User: An arginine on chorismate mutase meets two acidic side chains and a phenylalanine from this 63-residue minibinder. What else forms the interface?

Target: MRGIRGAVVAEDNSPEAIRRATRELLQAMVELNEASVDDIVAVFFTVTSDLDRAFPASAVRELGWTHVPLLDAMAPPVADDLPRCIRALVLVNTDRSPAEIRHVYLGAARCLRPDLAGREPAGTAAGMAVAQALAGGSRG

Starting binder: GKSLLEQFAETMREFVRVFNDEEGDDEELVRLAARIVRLARRLREEQGLDVSMYKKVIDAYFQ

This is the structural model for those sequences.
Amino acid sequence: MRGIRGAVVAEDNSPEAIRRATRELLQAMVELNEASVDDIVAVFFTVTSDLDRAFPASAVRELGWTHVPLLDAMAPPVADDLPRCIRALVLVNTDRSPAEIRHVYLGAARCLRPDLAGREPAGTAAGMAVAQALAGGSRG
Amino acid sequence: GKSLLEQFAETMREFVRVFNDEEGDDEELVRLAARIVRLARRLREEQGLDVSMYKKVIDAYFQ
């Protein structure tokens, strides 16, 4: 059993922006790690207090992950924390080693794990690039 | 002793603390997450409480 960490910043405090950011993050986390939804044990979210118009877990239902346990919590109130931040942990059954797990920090959230910058492909959203390539595959 | 719901709330609080430390111990984080899943299942099976259905209430336990 492994944990995949991830984070993303929502464009604003609207239900649509929160759900869109959450979907993008989860899709990237799953695709970069080649995880099957059936192997996901649970997904945990924390949100900063400036995101109070939706639960990130509602975006998971839009993905059709109906069997996956979901837990939302408030991030601890830390001064100078990254605003509008959604953090996720995907708990997954996998044969991958710890070194093979790809943690996913999108856009502005990359500042949370500067140690991973040299381990990620060039670009602002490696997981987004993979997700977009798969979504736009040659088979329509 | 502590009730299952108290154990769940305490473990969630510790999980959030460890998870918010981006350099935190991933092994400890996974152990806490797995315990939370087990406690949530027990709450459902033994007490008829489905904590995924009580997302709004989960926030109250951590404030």

Advisor: That arginine, Arg5, forms salt bridges with binder Glu22 and Asp26 and lies against binder Phe19. The binder's first two helices also cover a hydrophobic target patch including Phe44, Leu71, Leu89 and Leu91. All structures and outcomes here are computed, not measured.

User: True or false: mutating binder Asn20 to His favors binding.

Advisor: True, by prediction. In helix 1, Asn touches only target Pro76. The larger ring also reaches target Thr46, Ala75 and Arg87, hydrogen-bonding to Thr46, so it probably fills this spot better. This variant becomes the current lead.

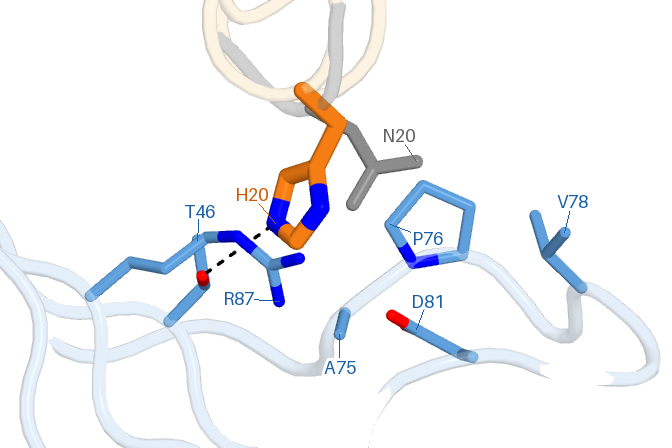
Asn20 to His, with the old side chain gray, the new one orange, and target residues including Thr46, Pro76 and Arg87 blue. The close-ups each come from a single predicted structure, whose polar contacts are dashed; the description keeps to bonds found in a majority of the models.

User: What is the expected outcome of Asp21 to Trp?

Advisor: Probably unchanged binding, so Asp stays. Either loop residue only grazes target Arg5, leaving the large ring little to grip. Binder His20 trades target Thr46 and Ala75 for a hydrogen bond to Asp81.

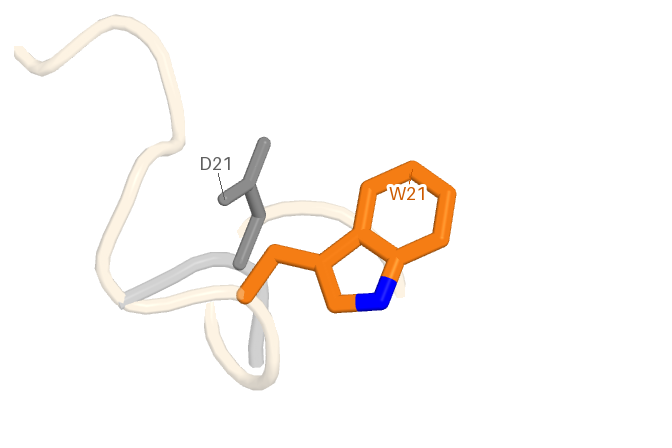
Asp21 to Trp, with no target residue close enough to show.

User: Can Ala33 to Ile with Ala34 to Leu out-bind the current lead?

Advisor: No, it is predicted to fall far short. In helix 2, Ala33 sits against target Phe44 and Leu91, while Ala34 skims Met1 and Leu91. Bulkier residues may not fit, but the variant cannot be placed reliably enough to tell.

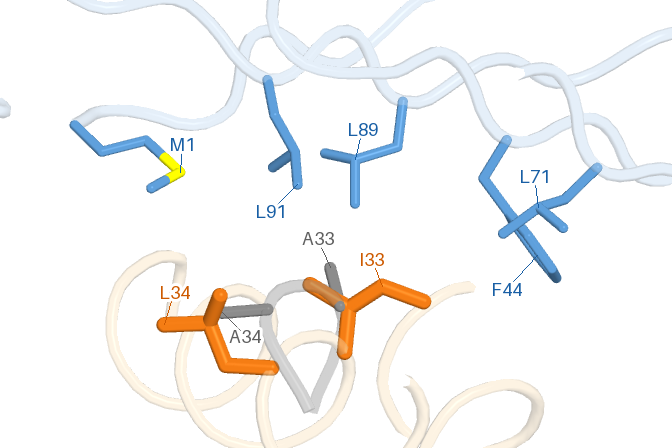
Ala33 to Ile and Ala34 to Leu, near target Met1, Phe44 and Leu91.

User: Is Gln47 to Glu with Met53 to His an improvement?

Advisor: Yes, a predicted improvement, and both mutations carry forward. Position 47 makes no lasting contact either way. Neither does Met53, in the following loop, but His53 rests on target Phe55 and hydrogen-bonds to Asp72, while binder Ser52 gains a bond to target Leu70's backbone. Anchoring this loop plausibly helps, though this variant cannot separate the two mutations.

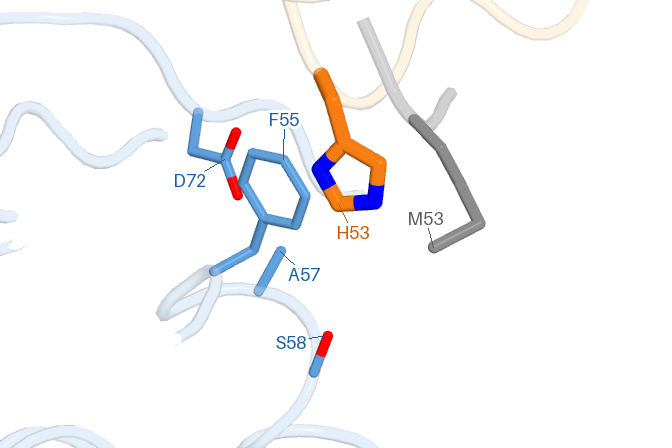
Met53 to His, near target Phe55 and Asp72.

User: Does His20 to Arg with Asp26 to Asn weaken the interaction?

Advisor: No, modelled binding is essentially unaffected, and the current lead stays. Arg20 keeps only target Pro76. In helix 2, Asn26 replaces the salt bridge with hydrogen bonds to target Arg5 and His103, and binder Glu23 reaches target Arg113. Gains may offset losses.

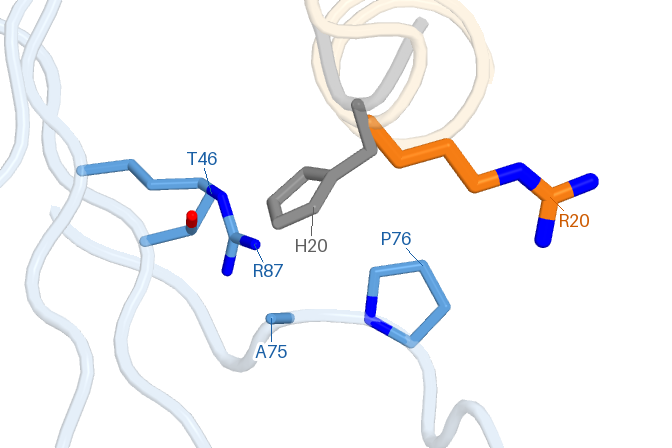
His20 to Arg, near target Thr46, Pro76 and Arg87.

User: True or false: Asp26 to Asn with Ile36 to Met favors binding.

Advisor: False; the prediction strongly disfavors it. Neutral Asn26 hydrogen-bonds to target Arg5 without the salt bridge. Further along helix 2, Met36 keeps target Phe44 but loses Ile's contact with Leu71. Either loss could contribute.

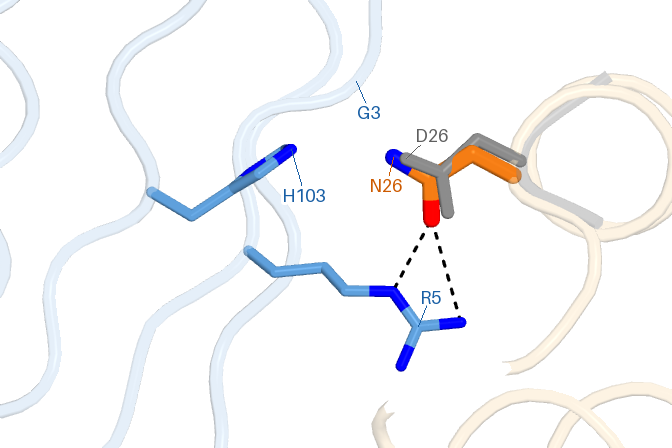
Asp26 to Asn, near target Arg5 and His103.

User: What is expected from Asp26 to Ser with Ile36 to Met?

Advisor: Probably diminished binding. Ser26 loses hold of target Arg5, and Met36 again misses target Leu71. Branched Ile may fit better than flexible Met, but the contacts don't explain why this pair suffers less than the previous one.

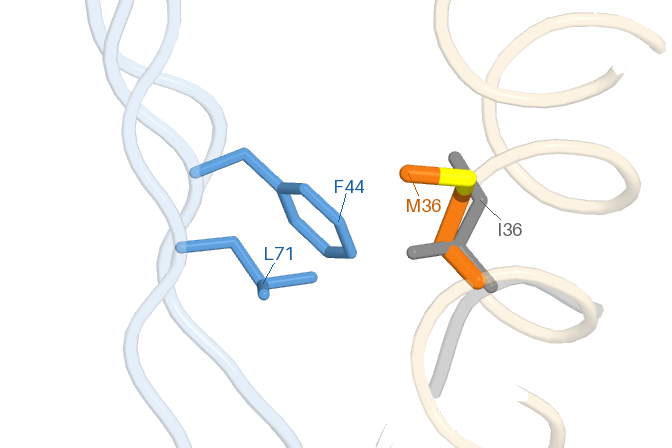
Ile36 to Met, near target Phe44 and Leu71.

User: Can Lys55 to Gln with Tyr61 to Phe out-bind the current lead?

Advisor: No, the prediction is a tie, so neither is kept. In helix 3, Gln55 touches target Met74 as Lys does, suggesting the charge is dispensable. Neither ring at 61 steadily engages the target.

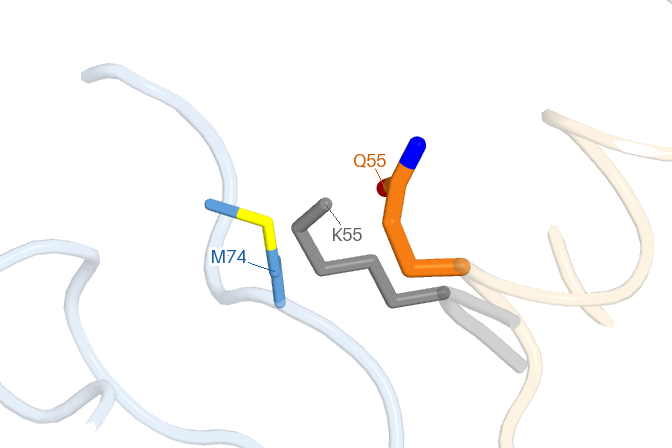
Lys55 to Gln, near target Met74.

User: Is Ser52 to Thr with His53 to Glu an improvement?

Advisor: No, it's a predicted step backward. Thr52 touches target Pro69 instead of bonding to the backbone of Leu70 and Asp72. Glu53 leaves target Phe55 and Asp72, perhaps through repulsion between the acids. Binder Tyr54 also loses its backbone bond to Asp72.

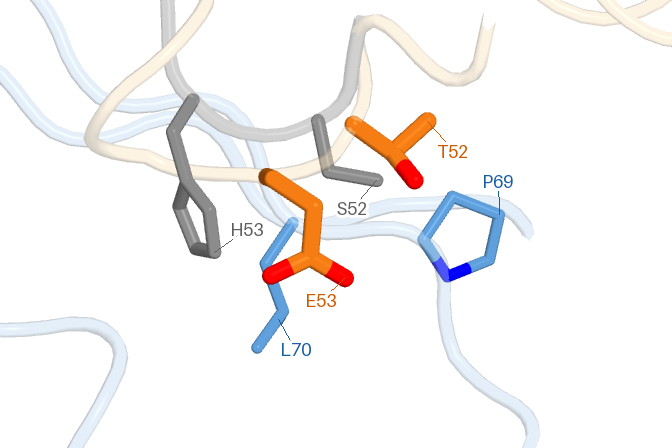
Ser52 to Thr and His53 to Glu, near target Pro69 and Leu70, with the old binder overlaid on the new pose.

User: Does His20 to Met with Ile36 to Tyr weaken the interaction?

Advisor: Yes, the predicted weakening is large. Both positions keep their neighbors, but Met20 lacks the hydrogen bond to target Thr46. Binder Ser52, Lys55 and Lys56 also lose contacts, possibly because bulky Tyr36 shifts the binder.

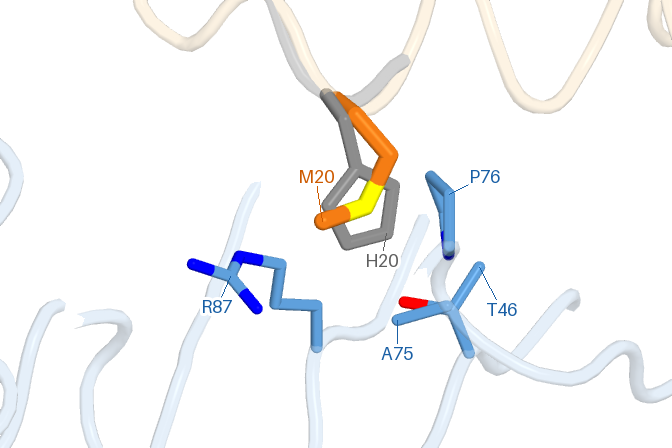
His20 to Met, near target Thr46, Ala75 and Pro76.

User: True or false: His53 to Phe favors binding.

Advisor: False; computed binding drops sharply. Phe touches target Ala57 instead of Phe55 and Asp72, and its ring cannot replace histidine's hydrogen bond. Binder Ser52 and Tyr54 each lose a bond to the target backbone, suggesting His53 steadies its neighbors.

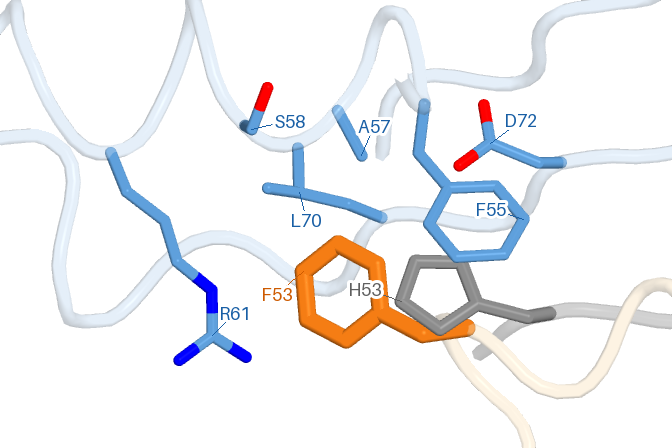
His53 to Phe, near target Phe55, Ala57 and Asp72.

User: What is the expected outcome of His53 to Ile?

Advisor: Probably much diminished binding. Ile keeps target Phe55 but loses Asp72, and binder Ser52 releases target Leu70. Hydrophobic contact alone seems insufficient here.

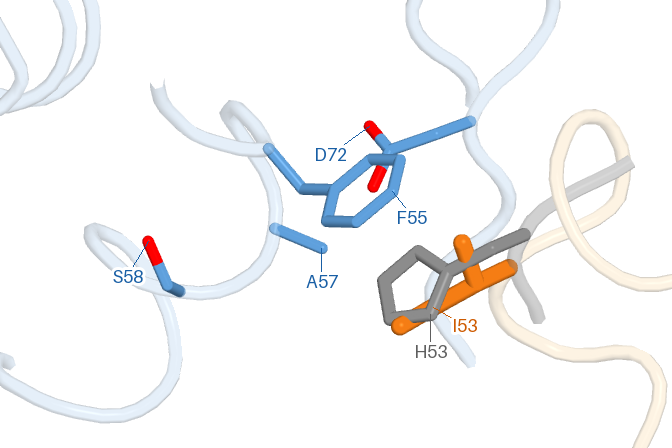
His53 to Ile, near target Phe55 and Asp72.

User: Can Val16 to Phe with His20 to Tyr out-bind the current lead?

Advisor: No, it falls far short in the prediction. In helix 1, Phe16 exchanges target Pro76 for Thr46 and Ala73, while Tyr20 retains histidine's contacts. Binder Ser52, His53 and Lys56 lose contacts, so the added bulk may dislodge that stretch.

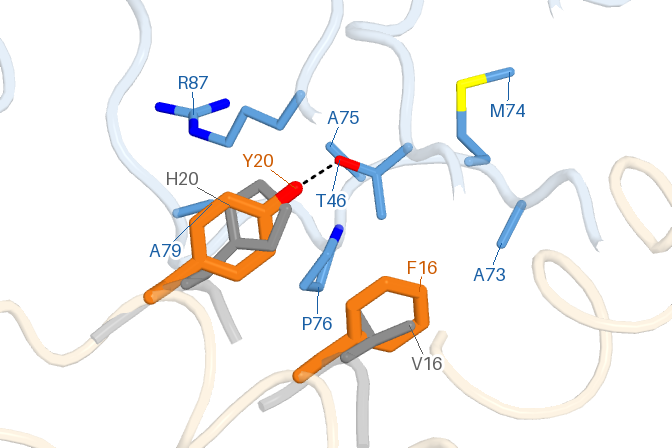
Val16 to Phe and His20 to Tyr, near target Thr46, Ala73 and Pro76.

User: Is Ala40 to Ile with Tyr54 to Val an improvement?

Advisor: No, it's a large predicted step backward. In helix 2, Ile40 presses on target Leu71, which Ala only brushes. Val54 keeps the backbone bond to target Asp72 but loses Ala73, and binder His20 leaves target Thr46 and Ala75. The extra packing apparently cannot compensate.

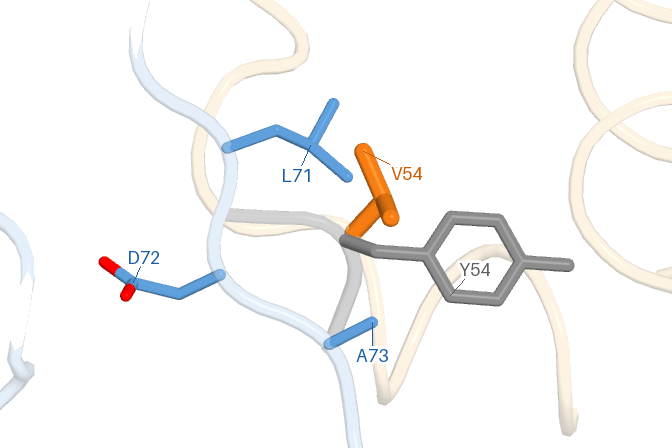
Tyr54 to Val, near target Leu71, Asp72 and Ala73.

User: Does His20 to Asn with His53 to Val weaken the interaction?

Advisor: Yes, greatly, as modelled. Asn20 retains only target Pro76, and Val53 abandons target Phe55 and Asp72, merely grazing Leu70. Binder Ser52 and Tyr54 lose their bonds to the target backbone, consistent with an unanchored loop.

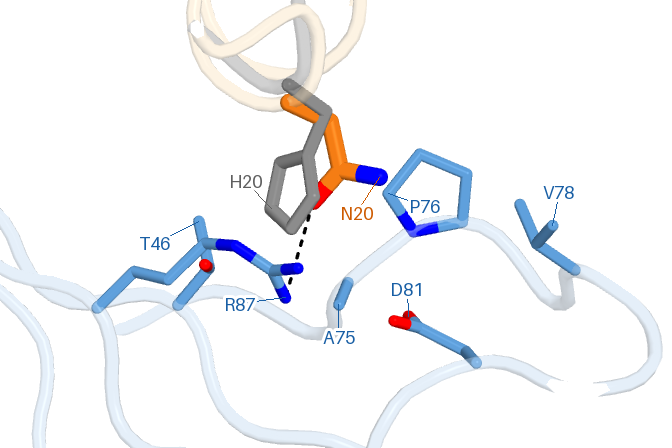
His20 to Asn, near target Thr46, Pro76 and Asp81.

User: True or false: Arg31 to Ala with Lys55 to Asn favors binding.

Advisor: True, by prediction, and both join the current lead. Position 31, in helix 2, has no stable contact either way. Where Lys55 simply touches target Met74, the short amide of Asn hydrogen-bonds to its backbone. Binder His20 also switches from target Thr46 and Ala75 to Asp81. The new backbone bond may help, but neither mutation is isolated.

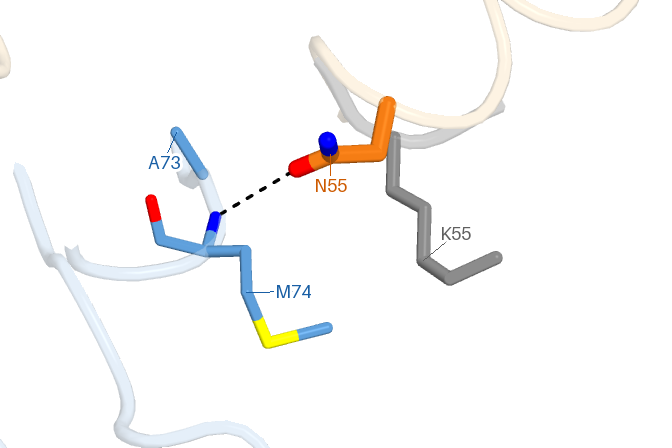
Lys55 to Asn, near target Ala73 and Met74.

User: Which design is best overall?

Advisor: That variant, which is predicted to bind far better than the start. It carries Asn20 to His, Arg31 to Ala, Gln47 to Glu, Met53 to His and Lys55 to Asn.

Final binder: GKSLLEQFAETMREFVRVFHDEEGDDEELVALAARIVRLARRLREEEGLDVSHYNKVIDAYFQ

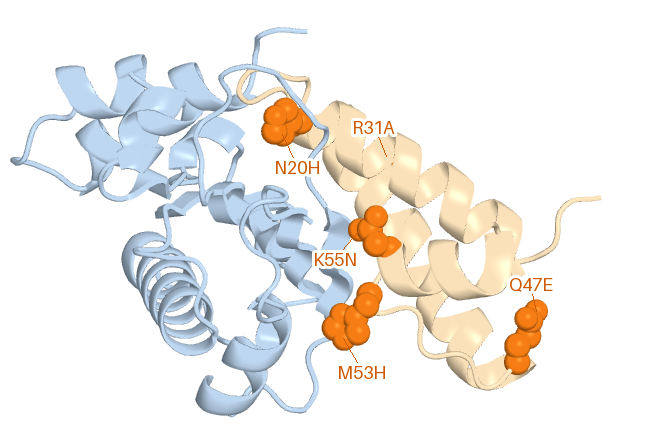
The final complex, with the target pale blue, the binder pale orange and the mutated side chains as orange spheres.

User: What does this target want from a binder?

Advisor: The predictions favor a hydrophobic core with polar anchors. Binder Phe8, Met12, Phe15, Phe19, Ala33 and Ile36 cover the target's Phe44, Leu71, Leu89 and Leu91, while acidic binder Glu22 and Asp26 pair with target Arg5.

Histidine, which can both pack and hydrogen-bond, is favored at binder position 20, beside target Pro76, and at 53, beside target Phe55 and Asp72. Around it, binder Ser52, Tyr54 and Asn55 bond to the target backbone at Leu70, Asp72 and Met74.

The predictions disfavor hydrophobic residues at 53. On the less certain evidence of paired mutations, they also discourage extra bulk at 16, 33, 34 and 40, and replacing Ile36, Ser52 or Tyr54.